User: What is the starting design, and how does it sit on its target?

The target is a long-chain-fatty-acid--CoA ligase from Mycobacterium, possibly a single domain of it: MNIYPQEAENLLVAHPKVLDAAVFGVPDDEMGQRVMAAVQTVDSADANDQFAGELLAWLRDRLSHFKCPRSIAFEPQLPRTDTGKLYKSGLVEKYSV

The starting minibinder has 86 residues: SLAEEFRRFAEAVAEEFRRGPQTPEAFENAKAAILRYLKLLLHDAGITDKALQRRLVRFYKEAAGGSYEDLEEFIRRAVEELRRLE

The two are predicted to dock like this:
């Protein structure tokens, strides 16, 4: 029910290989909602499953398990308005099954 | 310049924090927004100096007191580094 996206987002942005991050909920049939992150990497070569696993482990060392996203997806750029606000509804739509 | 562009954005974020409730959450959000913009500016300019990036992250981490003055100190130190690139 409760999602604490800013804590995880702030930690991800402090990672040397991360340029930008968004943490958000998508619908889940059994749990009501599941939490995931969309990450823009500094180097596009790091946008791979191995680094996703490394980021999840990195977050788990720094944040309570229940506050961590279950999965990480990579985006070449996050959807922000001209004023820098994140357009999370576009991400939620993209990643909803 | 990069320094002036960064300063304008970062000061606007710090001012929004100053005018608001100044909670620990608001402080961490402001600090992260400033760092995110700094990282974006360096990336878009093609600047890959890792020692510089480590110093900027150190300044970010050292700004831990939760006050407007801590944000200003982070901004000031980061601006100083950016001006050395020019």
């Amino acid at each position: 029910m409760n999602i604490y996206p800013q804590e995880a987002e702030n930690l991800l942005v402090a990672h040397p290989k991360v340029l930008d991050a968004a943490v958000f909920g998508v619908p889940d049939d059994e749990m009501g909602q599941r939490v995931m992150a969309a990450v823009q990497t500094v180097d596009s070569a790091d946008a791979n499953d191995q680094f996703a696993g490394e980021l999840l482990a990195w977050l788990r060392d720094r944040l309570s398990h229940f506050k961590c996203p279950r999965s990480i997806a990579f985006e070449p750029q996050l959807p922000r308005t001209d004023t820098g606000k994140l357009y999370k509804s576009g991400l939620v739509e993209k990643y909803s099954v | 310049s990069l320094a002036e562009e960064f300063r304008r954005f970062a000061e606007a974020v710090a001012e929004e924090f100053r005018r608001g409730p100044q909670t620990p959450e608001a402080f961490e959000n402001a600090k992260a927004a400033i760092l995110r913009y700094l990282k974006l500016l360096l990336h878009d300019a093609g600047i890959t100096d890792k020692a510089l990036q480590r110093r900027l992250v150190r300044f970010y981490k050292e700004a831990a007191g939760g006050s407007y003055e801590d944000l200003e100190e982070f901004i000031r130190r980061a601006v100083e580094e950016l001006r050395r690139l020019e």

Model: All structures and binding changes here are computed predictions, with no laboratory measurement behind them.

The binder lies mainly on its helix 2. There, N29 hydrogen-bonds to target Q6 and N10, A32 packs against target N10, and L35 against target V13. Binder R36 rests on target D20 and R80, close to the latter's positive charge. Binder K39 hydrogen-bonds to the backbone of target V13, H15 and V18, and binder H43 meets target L19. From helix 3, Y60 touches target A14.

This design is the first parent. Each new design is built on the parent and compared with it.

User: Binder N29 hydrogen-bonds to target Q6 and N10. Does N29G compromise binding?

Model: No, it is predicted to roughly match the parent, which stays. Glycine only grazes target Q6, but the backbone of binder E25 now hydrogen-bonds to that residue. Binder R36 also gains a salt bridge with target D20 and a hydrogen bond to the backbone of target G84. These gains may offset the loss.

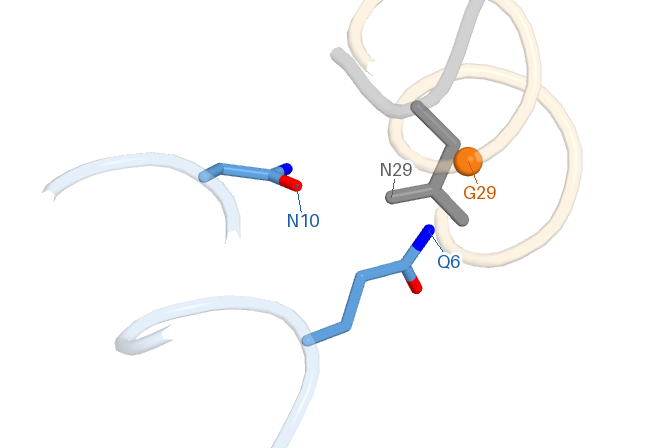
Binder N29G near target Q6 and N10, with the old side chain in gray, the new one in orange and target residues in blue. Dashes in these pictures mark polar contacts in a single prediction; only those that persist from model to model count as bonds in the text.

User: Binder K39 hydrogen-bonds to the backbone of target V13, H15 and V18. Should K39I bind worse than the parent?

Model: Yes, it is expected to bind far worse, and the design is dropped. No reliable bound arrangement emerges. Lysine's charged tip suits backbone carbonyl oxygens where a helix ends, and isoleucine's side chain cannot hydrogen-bond to them, which likely explains the loss.

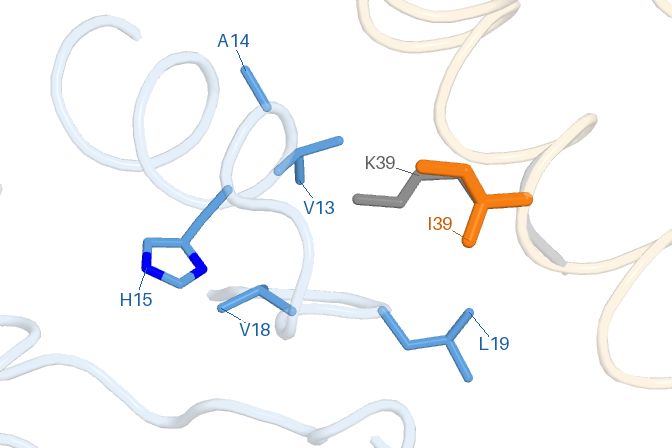
Binder K39I, overlaid on the parent's pose, with target V13, A14, H15, V18 and L19.

User: How does binding shift if the same lysine gives way to a polar residue, in K39Q?

Model: Predicted binding falls steeply, again without a trustworthy pose, so K39 stays. Glutamine can donate hydrogen bonds but is shorter and neutral. Polarity alone seems insufficient for this stretch of target backbone.

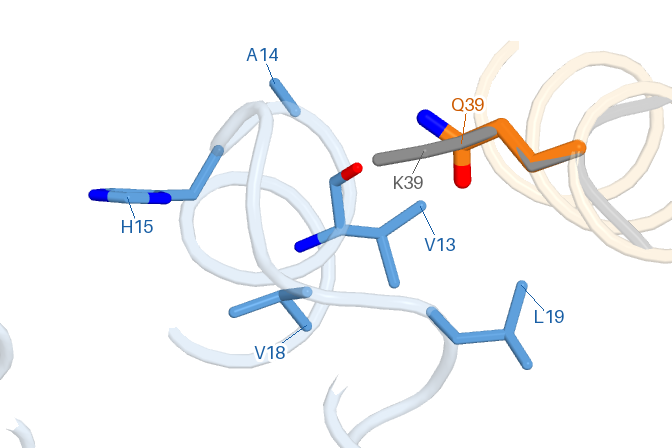
Binder K39Q, overlaid on the parent's pose, with target V13, A14, H15, V18 and L19.

User: K39R+H43Y changes that lysine along with the histidine that packs against target L19. Does it compromise binding?

Model: Yes, severely in the prediction, and neither substitution is kept. The binder cannot be placed with confidence. Arginine retains the charge, but its broad, flat tip may not fit where lysine's compact one does. Tyrosine could also be responsible, since the two change together.

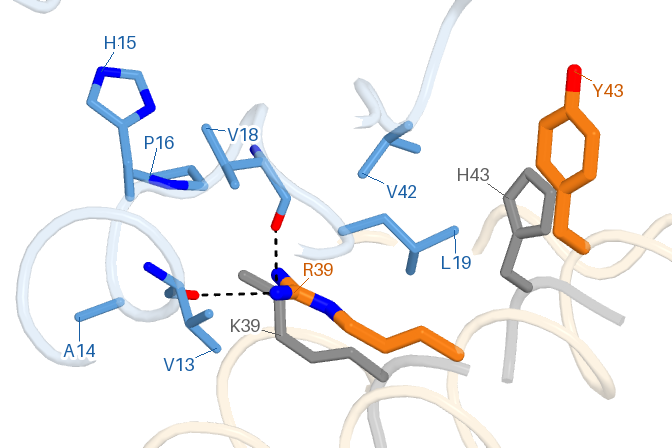
Binder K39R+H43Y with target V13, A14, H15, P16, V18, L19 and V42.

User: Binder E28, on helix 2, just brushes target N10. Should E28Q bind worse?

Model: No, it should bind about as well, and the parent is unchanged. Glutamine makes the same glancing contact, which suggests the charge matters little at this edge of the interface.

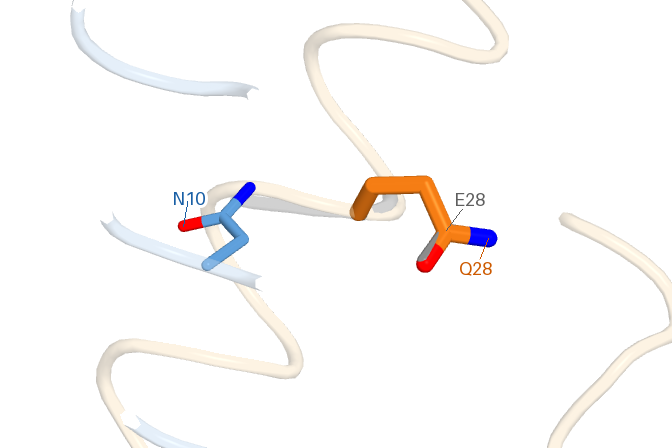
Binder E28Q beside target N10.

User: Binder L42, also on helix 2, has no consistent contact with the target. Does L42A shift binding at all?

Model: It shifts upward in the prediction, and this design becomes the parent. Alanine makes no consistent contact either, so the interface offers no direct explanation. A smaller side chain may let the binder's helices settle differently.

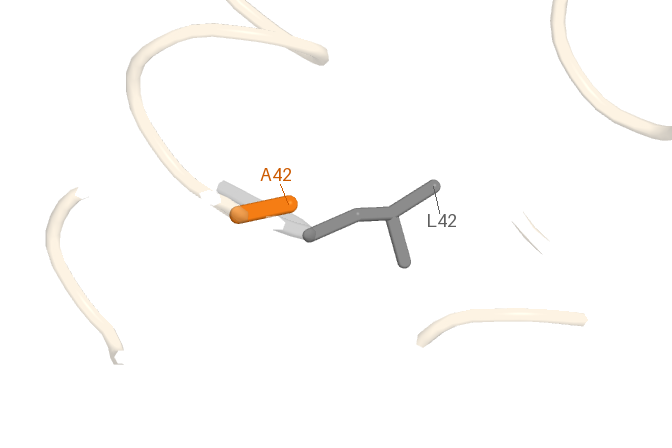
Binder L42A, with no target residue close enough to draw.

User: On binder helix 3, R54 makes no lasting contact with the target. Does R54Y compromise binding?

Model: No, it is a predicted improvement and is carried forward. Tyrosine packs against target P16, and binder V57 now reaches that proline too. Aromatic rings sit well against proline rings, so helix 3 probably gains a nonpolar foothold on this loop.

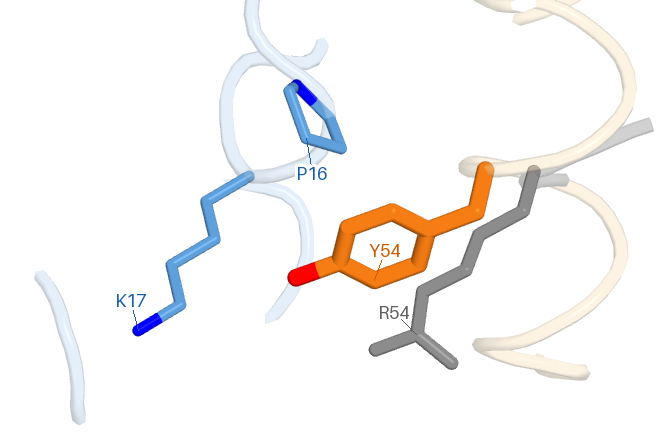
Binder R54Y with target P16 and K17.

User: In this parent, binder R36 lies against target D20 and R80, while K39 keeps its backbone hydrogen bonds and touches target L19. Should R36V+K39L bind worse?

Model: Yes, much worse by the prediction, so the parent stands. No dependable pose is found. Both positions trade long, positive side chains for hydrophobic ones while facing polar groups. Losing the lysine could be enough, given the earlier designs, so valine's share is unknown.

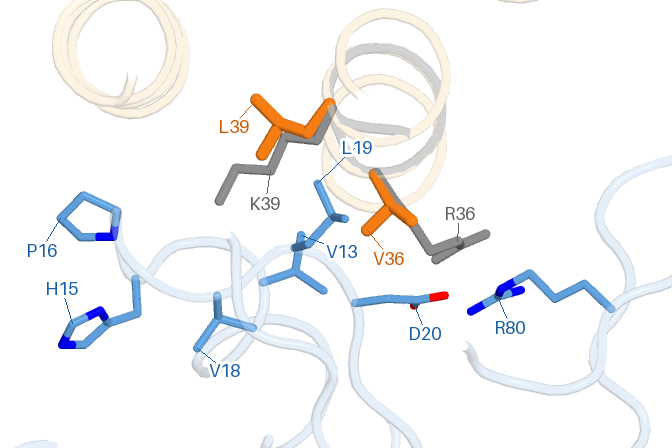
Binder R36V+K39L, overlaid on the parent's pose, with target V13, H15, P16, V18, L19, D20 and R80.

User: Binder N29 now packs against target Q6 and hydrogen-bonds to target N10. How does binding shift with N29Y?

Model: It is computed to drop sharply, and asparagine is retained. The binder has no convincing placement. Since glycine was tolerated in an earlier parent, the likely problem is a bulky ring crowding the target helix, more than a missing hydrogen bond.

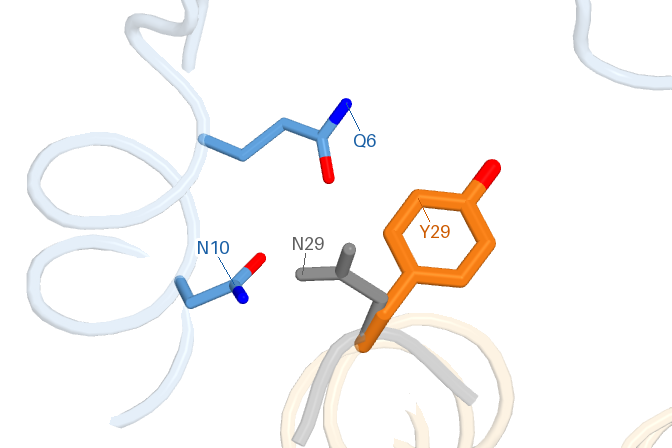
Binder N29Y with target Q6 and N10.

User: Binder K31 has no regular target contact, and its neighbor A32 packs against target N10. Does K31A+A32V compromise binding?

Model: No, predicted binding improves, and both substitutions enter the parent. A31 still stays off the target, while V32 touches target V13 as well as N10. A slightly larger hydrophobic side chain plausibly fills space along the target helix, though no design separates its effect from that of K31A.

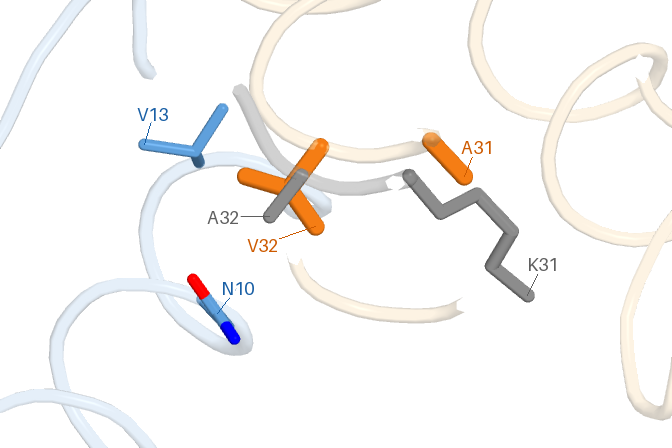
Binder K31A+A32V with target N10 and V13.

User: Neither F59 on binder helix 3 nor R77 on helix 4 holds a contact with the target. Should F59L+R77K bind worse?

Model: No, it is expected to bind better, making it the new parent. The replacements form no steady target contacts, so contacts do not account for the gain, and it cannot be assigned to either substitution.

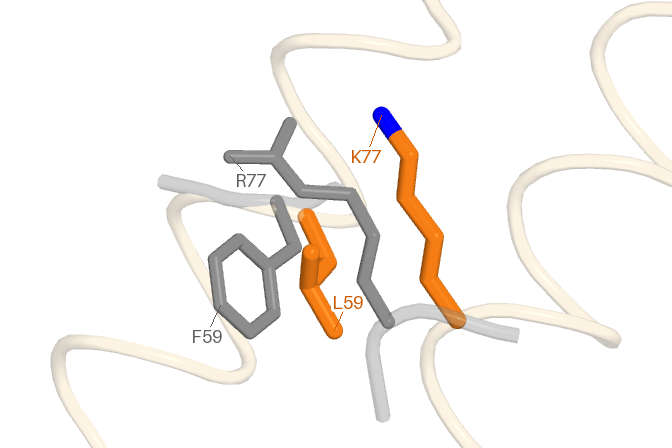
Binder F59L+R77K, with no target residue near enough to show.

User: Binder L41, on helix 2, has no stable target contact. How does L41V shift binding?

Model: Downward, according to the prediction, so leucine stays. Valine does not engage the target either. It is smaller and less favorable in helices, so it might unsettle the helix that carries most of the interface.

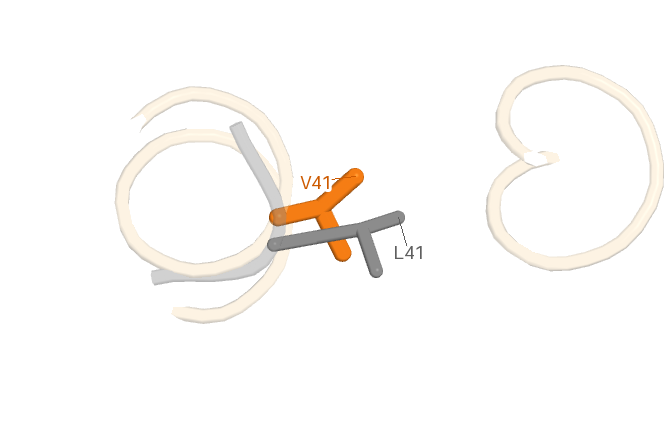
Binder L41V, with no target residue within drawing range.

User: R7E+L41V pairs that substitution with a charge reversal on binder helix 1, where R7 makes no steady target contact. Does it compromise binding?

Model: Yes, modelled binding is weaker than the parent's, and the design is set aside. Neither new residue engages the target. L41V already loses on its own, so R7E apparently fails to rescue it, and its separate effect is unclear.

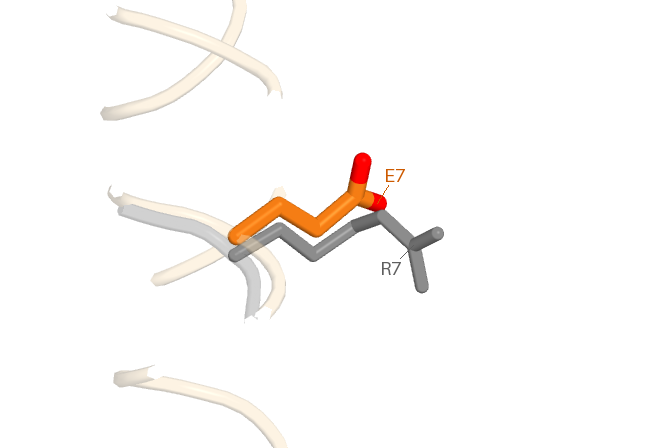
Binder R7E, with no target residue close enough to appear.

User: Binder R36 now packs against target V13, D20 and R80, forming a salt bridge with D20 despite R80's like charge nearby. Should R36Q bind worse?

Model: Yes, it is predicted to bind far worse, and arginine remains. Glutamine still touches target V13 and hydrogen-bonds to D20, but the salt bridge and the R80 contact vanish. Binder L35 also loses target V13, and binder L40 loses target D20. Arginine's reach and charge pairing appear to outweigh any repulsion and to help seat the helix.

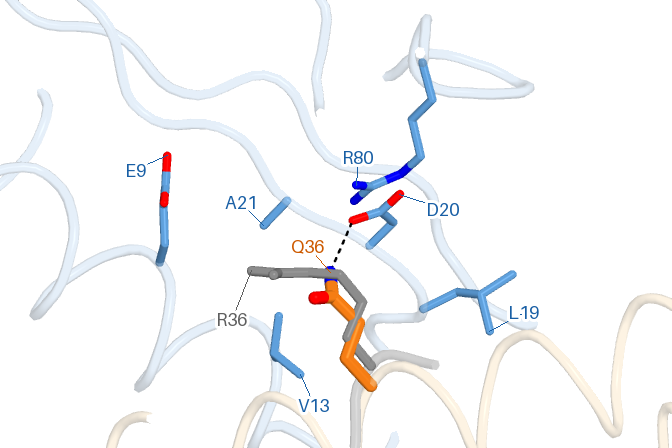
Binder R36Q with target E9, V13, L19, D20, A21 and R80.

User: Binder V32 packs against target N10 and V13, and binder K50, on helix 3, forms a salt bridge with target D43. How does binding shift with V32Y+K50H?

Model: The prediction shows a large fall, and both substitutions are discarded. No credible complex emerges. Tyrosine may be too big for a space that accepts alanine or valine, and histidine, shorter than lysine and mostly neutral, would probably give up the salt bridge. Either or both could be the cause.

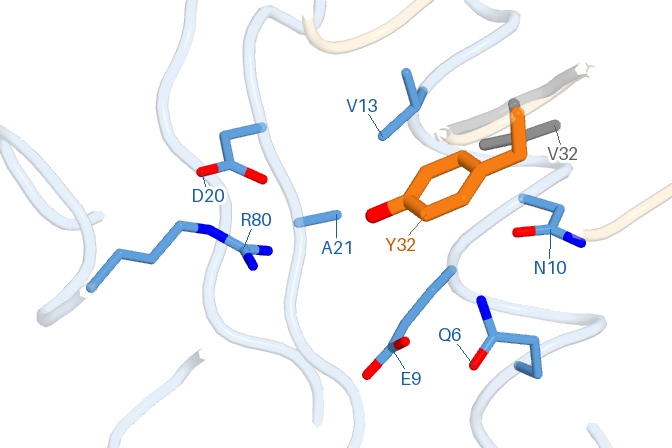
Binder V32Y with target Q6, E9, N10, V13, D20, A21 and R80.

User: Binder Y37, on helix 2, has no persistent contact with the target. Does Y37H compromise binding?

Model: No, it is predicted to be about level with the parent, which is kept. Histidine also stays off the target, consistent with this position contributing little directly.

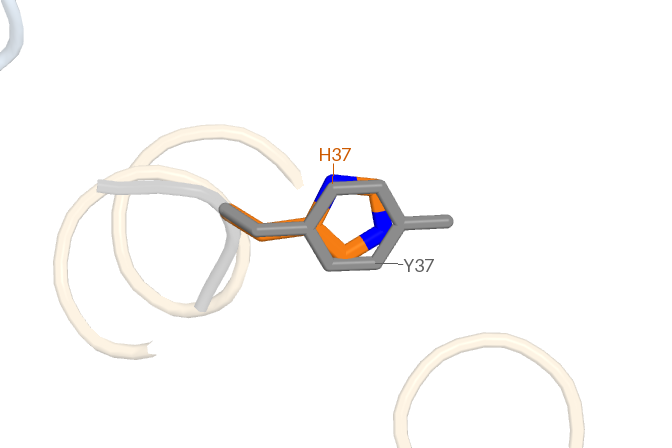
Binder Y37H, with no target residue near enough to draw.

User: Which design is best overall?

Model: The one carrying K31A+A32V+L42A+R54Y+F59L+R77K. It is predicted to bind far better than the start, with a confidently modelled interface.

Its sequence is: SLAEEFRRFAEAVAEEFRRGPQTPEAFENAAVAILRYLKLLAHDAGITDKALQYRLVRLYKEAAGGSYEDLEEFIRKAVEELRRLE

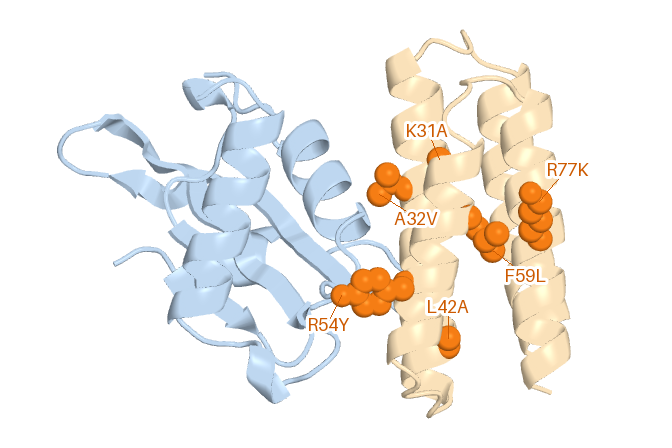
The final complex, with the target in pale blue, the binder in pale orange and side chains that differ from the start as orange spheres.

User: What does this target want from a binder?

Model: The predictions favor two positive side chains on binder helix 2: lysine at 39 for the backbone of target V13, H15 and V18, and arginine at 36 for target D20. Along target Q6, N10 and V13, they favor modest side chains, with asparagine or glycine at binder 29 and valine at 32, the latter tested alongside K31A. Binder L35, L40 and H43 add packing against target V13, D20 and L19, respectively.

On helix 3, they favor tyrosine at 54 against target P16. Binder V57 and Y60 extend that nonpolar patch to target A14, while binder Q53 meets target V42 and binder K50 pairs with target D43, though none of these four is tested alone. Away from the interface, L42A and F59L+R77K help for reasons the contacts leave open.

The predictions argue against replacing binder K39, neutralizing R36, swapping L41 for valine or putting a bulky ring at 29, and possibly at 32.